The target is the UPF0250 protein NCTC13315_01625 from Legionellaceae.

Target sequence: MTDKPLIEFPCDFPIKIIGTYSVTFNQDITAIILKHFPKTDASNISYKQSEHGNYAAITATVYPTCQQELDALYQELTQYPGMKMVL

Starting nanobody binder, numbered sequentially along the chain: QVQLVESGGALVQPGGSLRLSCAASGFISSLKNMRWYRQAPGKEREWVAGILTFNGFTSYEDSVEGRFTISRDDARNTVYLQMNSLKPEDTAVYYCAASSSLAFLLEANYWGQGTQVTVSS

Predicted starting complex, target first:
């Protein structure tokens, strides 16, 4: 293990989320983001839908103070049914 | 300390397939995320695919989605990249990497030495 972190916290951290479209997808993912990062400004969350409507995309910028906070969000997002990508 | 060793790189014709392997050894209990990167001559290293150890969740860069598959053999601590429908633009040195974070784009803690893949007629 190195004696230096790979990223310096706290930091602004952009996340791209893509999953199978559902009427609740945007609402559910936004709720998960805000559960882990309640100070996230709504202007830092954007929503898109694929041309054929099969996928939804969410871009958010969160402000983790440590790796554990970020990992907690990723753990919940990657367990969401129909999740395709969390970058 | 973790050691990553890639193998499987080769010269292949367009449309062909290859499987890359990455064996992990050492203190591997902290690894949460295993990944493949590639670097073509004159270009920056780019993330290709990743897999989470705890639930097997996979994610892919857009240009390889549907052609490449990342998988993991827990018993051997080995990650694979199955590459199908190879194109000349897939020519690169492929690096295995590993991280103690679930985030795919955080800088990886450990890197292999790389294996050369060349797609040429």
């Amino acid at each position: 293990m190195t004696d230096k972190p790979l990223i310096e916290f706290p930091c602004d951290f952009p996340i791209k989320i893509i999953g199978t479209y559902s009427v609740t997808f945007n609402q559910d993912i936004t709720a998960i983001i805000l559960k882990h990062f309640p100070k996230t400004d709504a202007s830092n969350i954007s929503y898109k839908q694929s041309e054929h409507g099969n996928y939804a995309a969410i871009t958010a910028t969160v402000y983790p103070t440590c790796q554990q906070e970020l990992d907690a969000l990723y753990q919940e997002l990657t367990q969401y049914p129909g999740m395709k990508m969390v970058l | 300390q973790v050691q990553l060793v890639e193998s499987g790189g080769a010269l292949v014709q367009p449309g062909g397939s290859l499987r890359l392997s990455c064996a992990a050894s050492g203190f591997i209990s902290s690894l949460k995320n295993m990944r493949w990167y590639r670097q073509a001559p004159g270009k920056e290293r780019e993330w290709v695919a990743g897999i989470l150890t705890f639930n097997g969740f996979t994610s892919y860069e857009d240009s390889v989605e549907g052609r490449f598959t990342i998988s993991r053999d827990d018993a051997r601590n080995t990650v694979y990249l199955q590459m199908n429908s190879l194109k000349p633009e897939d020519t690169a040195v492929y690096y295995c990497a590993a991280s103690s974070s679930l985030a795919f784009l955080l800088e990886a803690n450990y890197w292999g030495q790389g294996t050369q893949v060349t797609v040429s007629s």

All structures and binding outcomes here are computed predictions, not measurements.

For the S100N and E107Y mutant, predicted binding is worse. Both CDR3 positions keep their target contacts, a backbone hydrogen bond to Gln67 and packing against Leu6, respectively. The pose shifts, but the contacts do not explain the loss. The starting design remains the parent sequence.

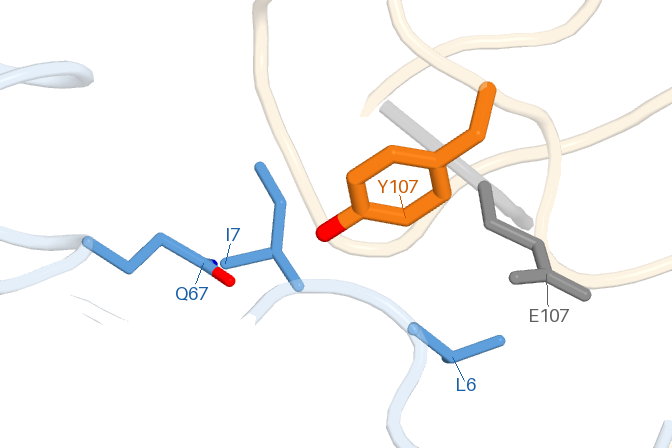
E107Y near target Leu6, Ile7 and Gln67, with the old side chain gray, the new one orange and target residues blue. The close-ups each come from a single predicted structure, whose polar contacts are dashed; the discussion ignores those that don't recur across predictions.

The binder bearing F57T and Y110I is predicted to engage the target far less tightly than the parent sequence, and has no reliable pose. In CDR2, Phe57 had covered target Thr78 and Met83 through Val86, a surface probably too broad for threonine. Binder Tyr110 had no steady contact, though its replacement may matter indirectly.

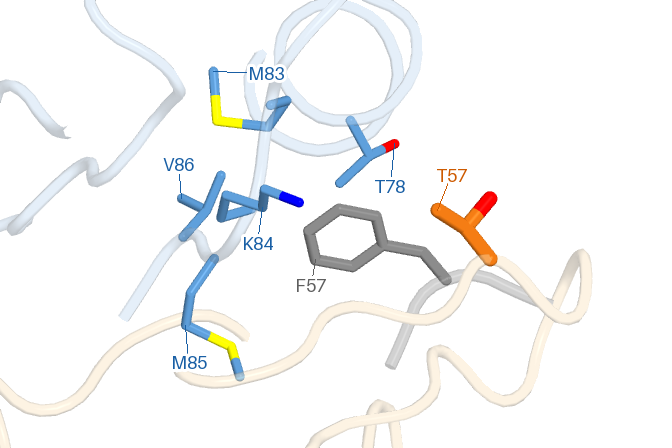
F57T beside target Thr78 and Met83 through Val86.

If the binder undergoes K32Y and F54H, the complex is expected to form far less readily. Its Lys32, in CDR1, had formed a salt bridge with target Asp71, while Phe54 lay against target Gln75 and Gln79. No dependable pose emerges, but tyrosine lacks the charge and histidine offers less nonpolar surface.

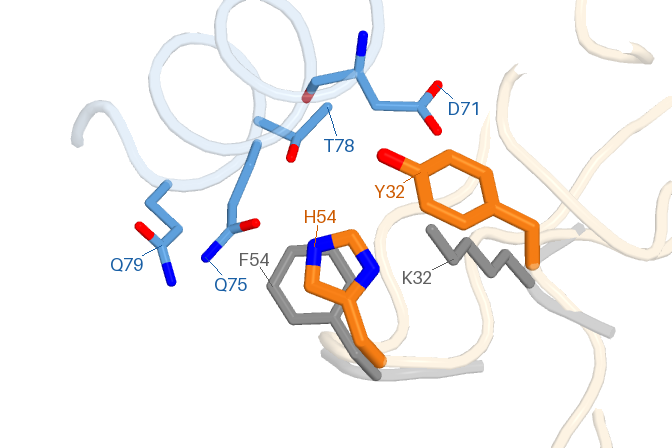
K32Y and F54H overlaid on the parent pose, with target Asp71, Gln75 and Gln79.

With F57Y and N109F, the modeled complex seems far more loosely bound, and its geometry is uncertain. The added hydroxyl may fit poorly where binder Phe57 met the target, or a bulky ring may not suit the spot where binder Asn109 touched target Leu6.

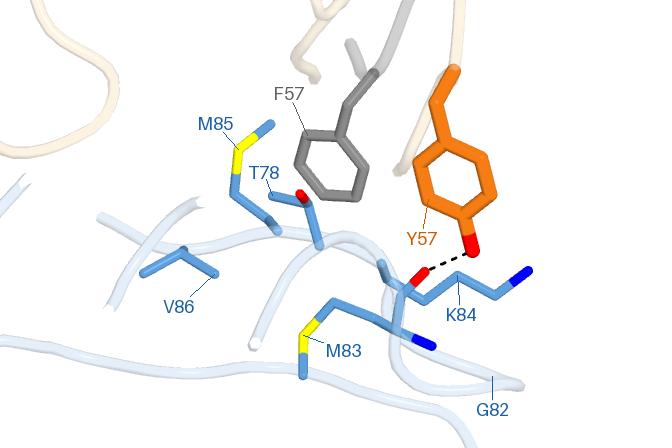
F57Y beside target Thr78 and Gly82 through Val86.

Modeled next are L52D and S101N, which appear to impair binding severely, leaving no trustworthy pose. Binder Leu52 had rested on target Thr78, and Ser101 had touched target Gln67 and hydrogen-bonded to Asp71. Burying an aspartate is probably costly, and asparagine may be too long to reproduce the serine's bond.

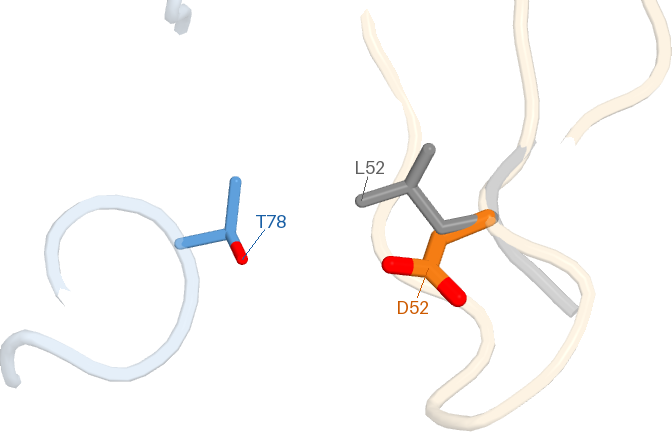
L52D overlaid on the parent pose, with target Thr78.

Together, N33S and S100H push predicted binding upward. Binder position 33 has no steady contact before or after, and His100 keeps the backbone hydrogen bond to target Gln67, so the contacts leave the gain unexplained. This mutant becomes the parent sequence.

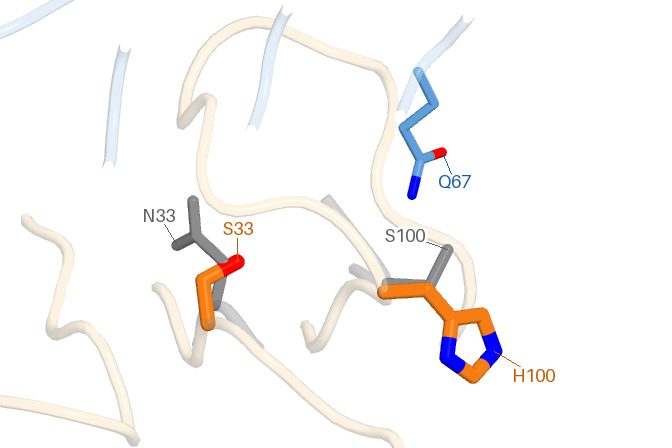
S100H and N33S, shown with target Gln67.

For the N55S and F57G mutant, computed binding is far worse, with no reliable placement on the target. Glycine removes the ring that covered target Thr78 and Met83 through Met85, and serine may be too short to replace the hydrogen bond from binder Asn55 to that threonine.

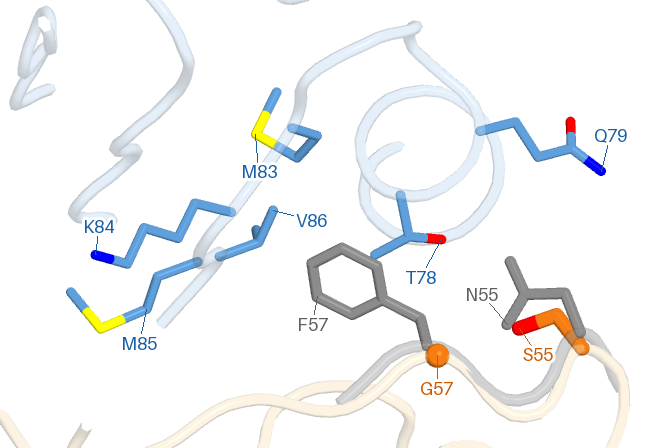
F57G and N55S overlaid on the parent pose, with target Thr78 and Met83 through Val86.

The binder bearing S59Y and E107L is expected to hold the target less tightly than the parent sequence does. Ser59 had packed against target Met85, whereas tyrosine only grazes Lys84, Met85 and Leu87, suggesting that the ring finds no snug seat. Binder position 107 remains marginal, brushing target Lys4 and now Leu6. Framework Trp47 gains target Met85, but binder Leu106 loses target Leu70.

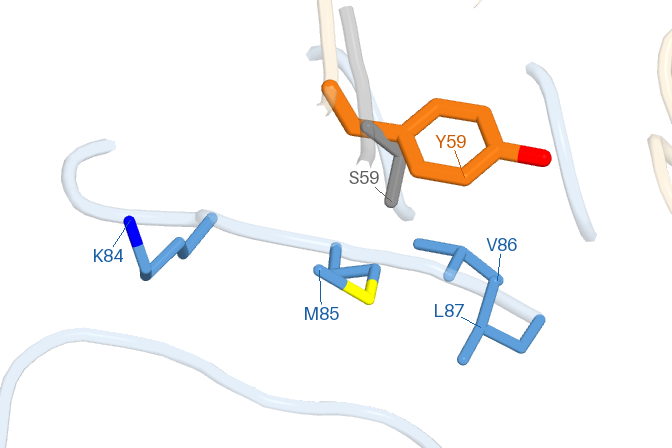
S59Y beside target Lys84 through Leu87.

If the binder takes on L52N and S59T, the complex is predicted to form far less readily. Thr59 keeps target Met85 and adds Leu87, but Asn52 scarcely reaches target Thr78. As with aspartate earlier, a polar group seems a poor replacement for the leucine, although neither substitution is tested alone.

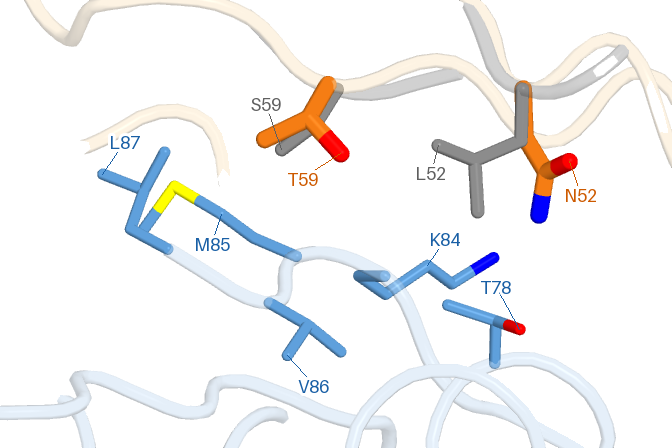
S59T and L52N with target Thr78, Met85 and Leu87.

With S101N and A103F, the modeled complex seems more loosely bound. Binder Ala103 had touched target Leu70 and Tyr74, and phenylalanine adds Phe13, Ile15 and Leu87. However, the pose shifts, binder Asn101 lacks the hydrogen bond to target Asp71, and His100 loses its bond to target Gln67. Binder Trp47 and Phe57 also give up some packing. New contacts from binder Ser59 and Glu107 apparently do not compensate.

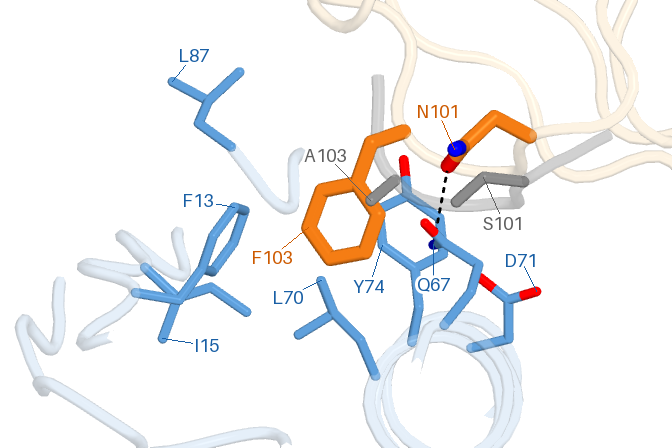
A103F and S101N among target Phe13, Gln67, Leu70, Asp71 and Tyr74.

The substitutions modeled here are L102H and A103L, and they appear to impair binding. His102 keeps the backbone hydrogen bond to target Asp71 and adds another, but loses the leucine's packing on target Tyr74 and Gln75. Leu103 gains target Phe13. Binder Ser59 and Ser101 form new hydrogen bonds, yet its Lys32 salt bridge disappears, suggesting that the original arrangement around this target helix is worth more.

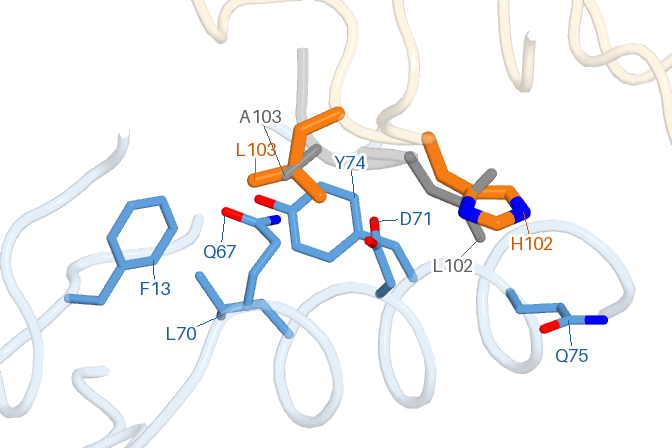
A103L and L102H among target Phe13, Asp71, Tyr74 and Gln75.

In combination, T53S and F104Y push computed binding upward. Binder position 53 makes no steady contact either way, and Tyr104 preserves the ring's packing on target Leu87. Binder Trp47 now reaches target Met85, and Leu105 reaches target Phe13, so broader hydrophobic packing may explain the gain. Both substitutions enter the parent sequence.

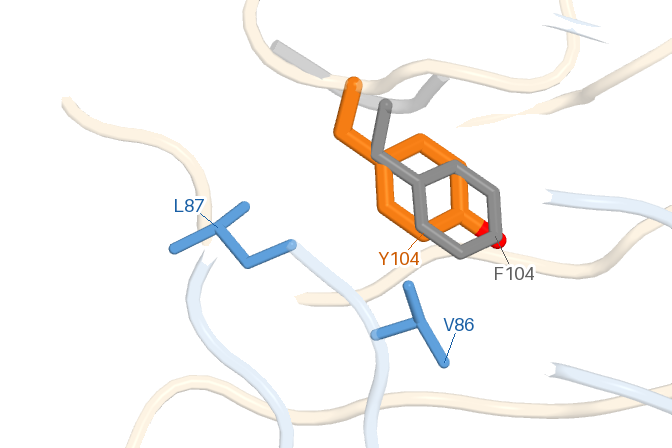
F104Y beside target Val86 and Leu87.

For the H100S and Y104F mutant, which restores two starting residues, predicted binding is worse. Their contacts with target Gln67 and Leu87 persist, but the packing just gained by binder Trp47 and Leu105 vanishes. At least one of His100 and Tyr104 therefore seems useful, perhaps indirectly, and both stay.

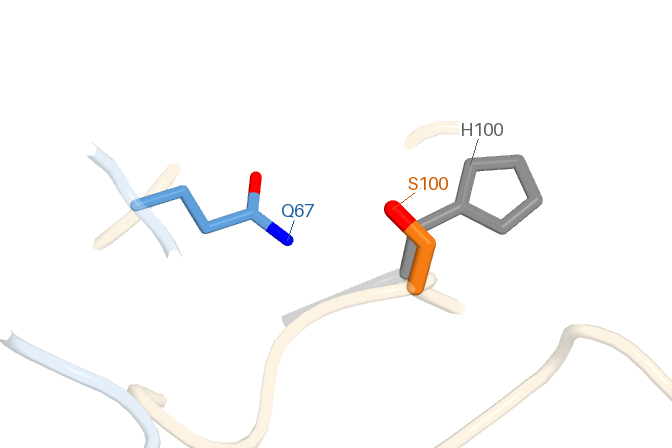
H100S beside target Gln67.

The binder bearing F57N and S59W is predicted to engage far less tightly than the parent sequence, and cannot be placed with confidence. Asparagine probably cannot match the broad packing of binder Phe57, while tryptophan may crowd target Met85 where serine had fitted.

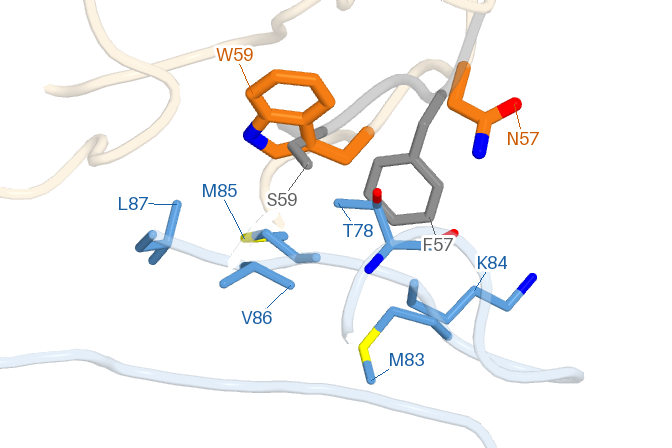
F57N and S59W with target Thr78 and Met83 through Leu87.

If the binder undergoes E107F and A108F, the complex is expected to form far less readily. Its Glu107 had touched target Leu6, and its Ala108 had no steady partner. Without a dependable pose the cause is unclear, though adjacent rings might distort CDR3.

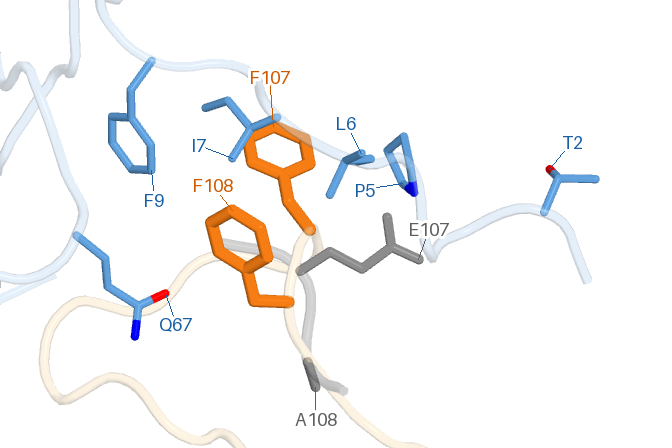
A108F and E107F near target Pro5, Leu6, Ile7 and Phe9.

With S99G and L106V, the modeled complex seems more tightly bound. Binder Leu106 had touched target Ile7, Phe9, Phe13 and Leu70, while valine keeps only Phe13. Binder position 99 still has no steady contact. In CDR2, however, Asn55 gains a hydrogen bond to target Thr78, Phe57 packs against target Val86, and Ser59 bonds to that valine's backbone. A trimmer CDR3 may let CDR2 settle closer. Both substitutions are kept.

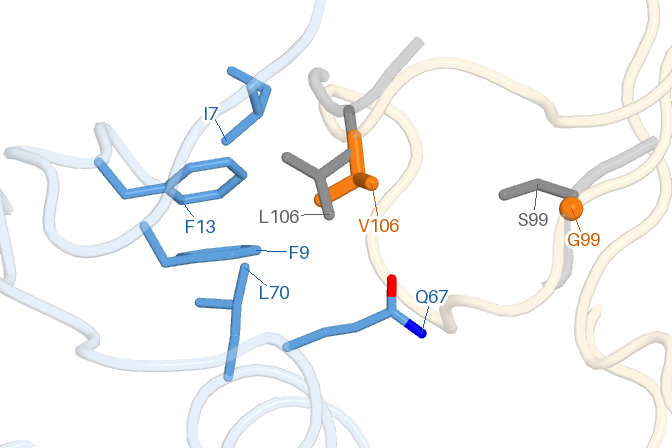
L106V and S99G with target Ile7, Phe9, Phe13 and Leu70.

When N55V and L105D are modeled, they appear to impair binding severely, and no credible pose results. Valine cannot make the asparagine's side-chain hydrogen bond to target Thr78, and aspartate brings a charge to where leucine met target Phe13 and Leu87. Either could account for the loss.

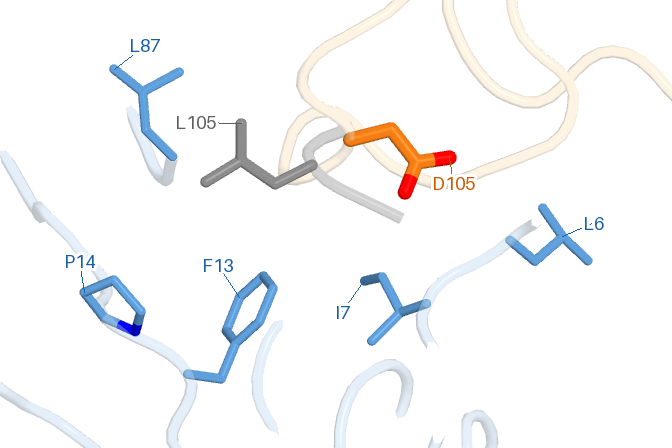
L105D near target Phe13, Pro14 and Leu87.

The best design carries N33S, T53S, S99G, S100H, F104Y and L106V. It is predicted to bind far better than the starting nanobody, through a confidently modeled interface.

Final sequence: QVQLVESGGALVQPGGSLRLSCAASGFISSLKSMRWYRQAPGKEREWVAGILSFNGFTSYEDSVEGRFTISRDDARNTVYLQMNSLKPEDTAVYYCAAGHSLAYLVEANYWGQGTQVTVSS

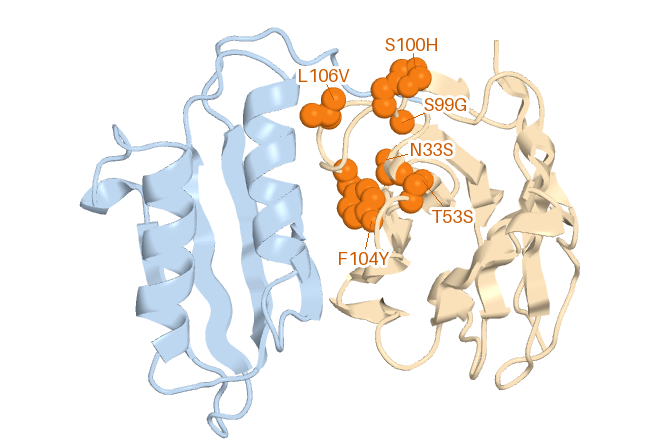
The final complex, with the target pale blue, the binder pale orange and side chains that differ from the start as orange spheres.

The predictions favor a binder that covers both the target's helical face, from Gln67 to Gln79, and its terminal strand, from Lys84 to Leu87. On the binder, Phe57 bridges the two, and every mutant replacing it fares far worse. Around it, the favored residues are nonpolar Leu52 and Phe54, hydrogen-bonding Asn55 and small Ser59, with framework Trp47 against the strand. Target Asp71 is best met by the binder's positive Lys32, the Ser101 hydroxyl and the backbone of Leu102, whose side chain lies along the helix.

In CDR3, the models favor His100 beside target Gln67, a small Ala103, an aromatic Tyr104 on target Leu87, and aliphatic Leu105 and Val106 on target Phe13. They disfavor mutants with polar residues at binder positions 52, 102 or 105, or added bulk at 59, 101, 103 or 107 through 109, even when new contacts appear. Because the substitutions all come in pairs, each single-position preference remains an inference.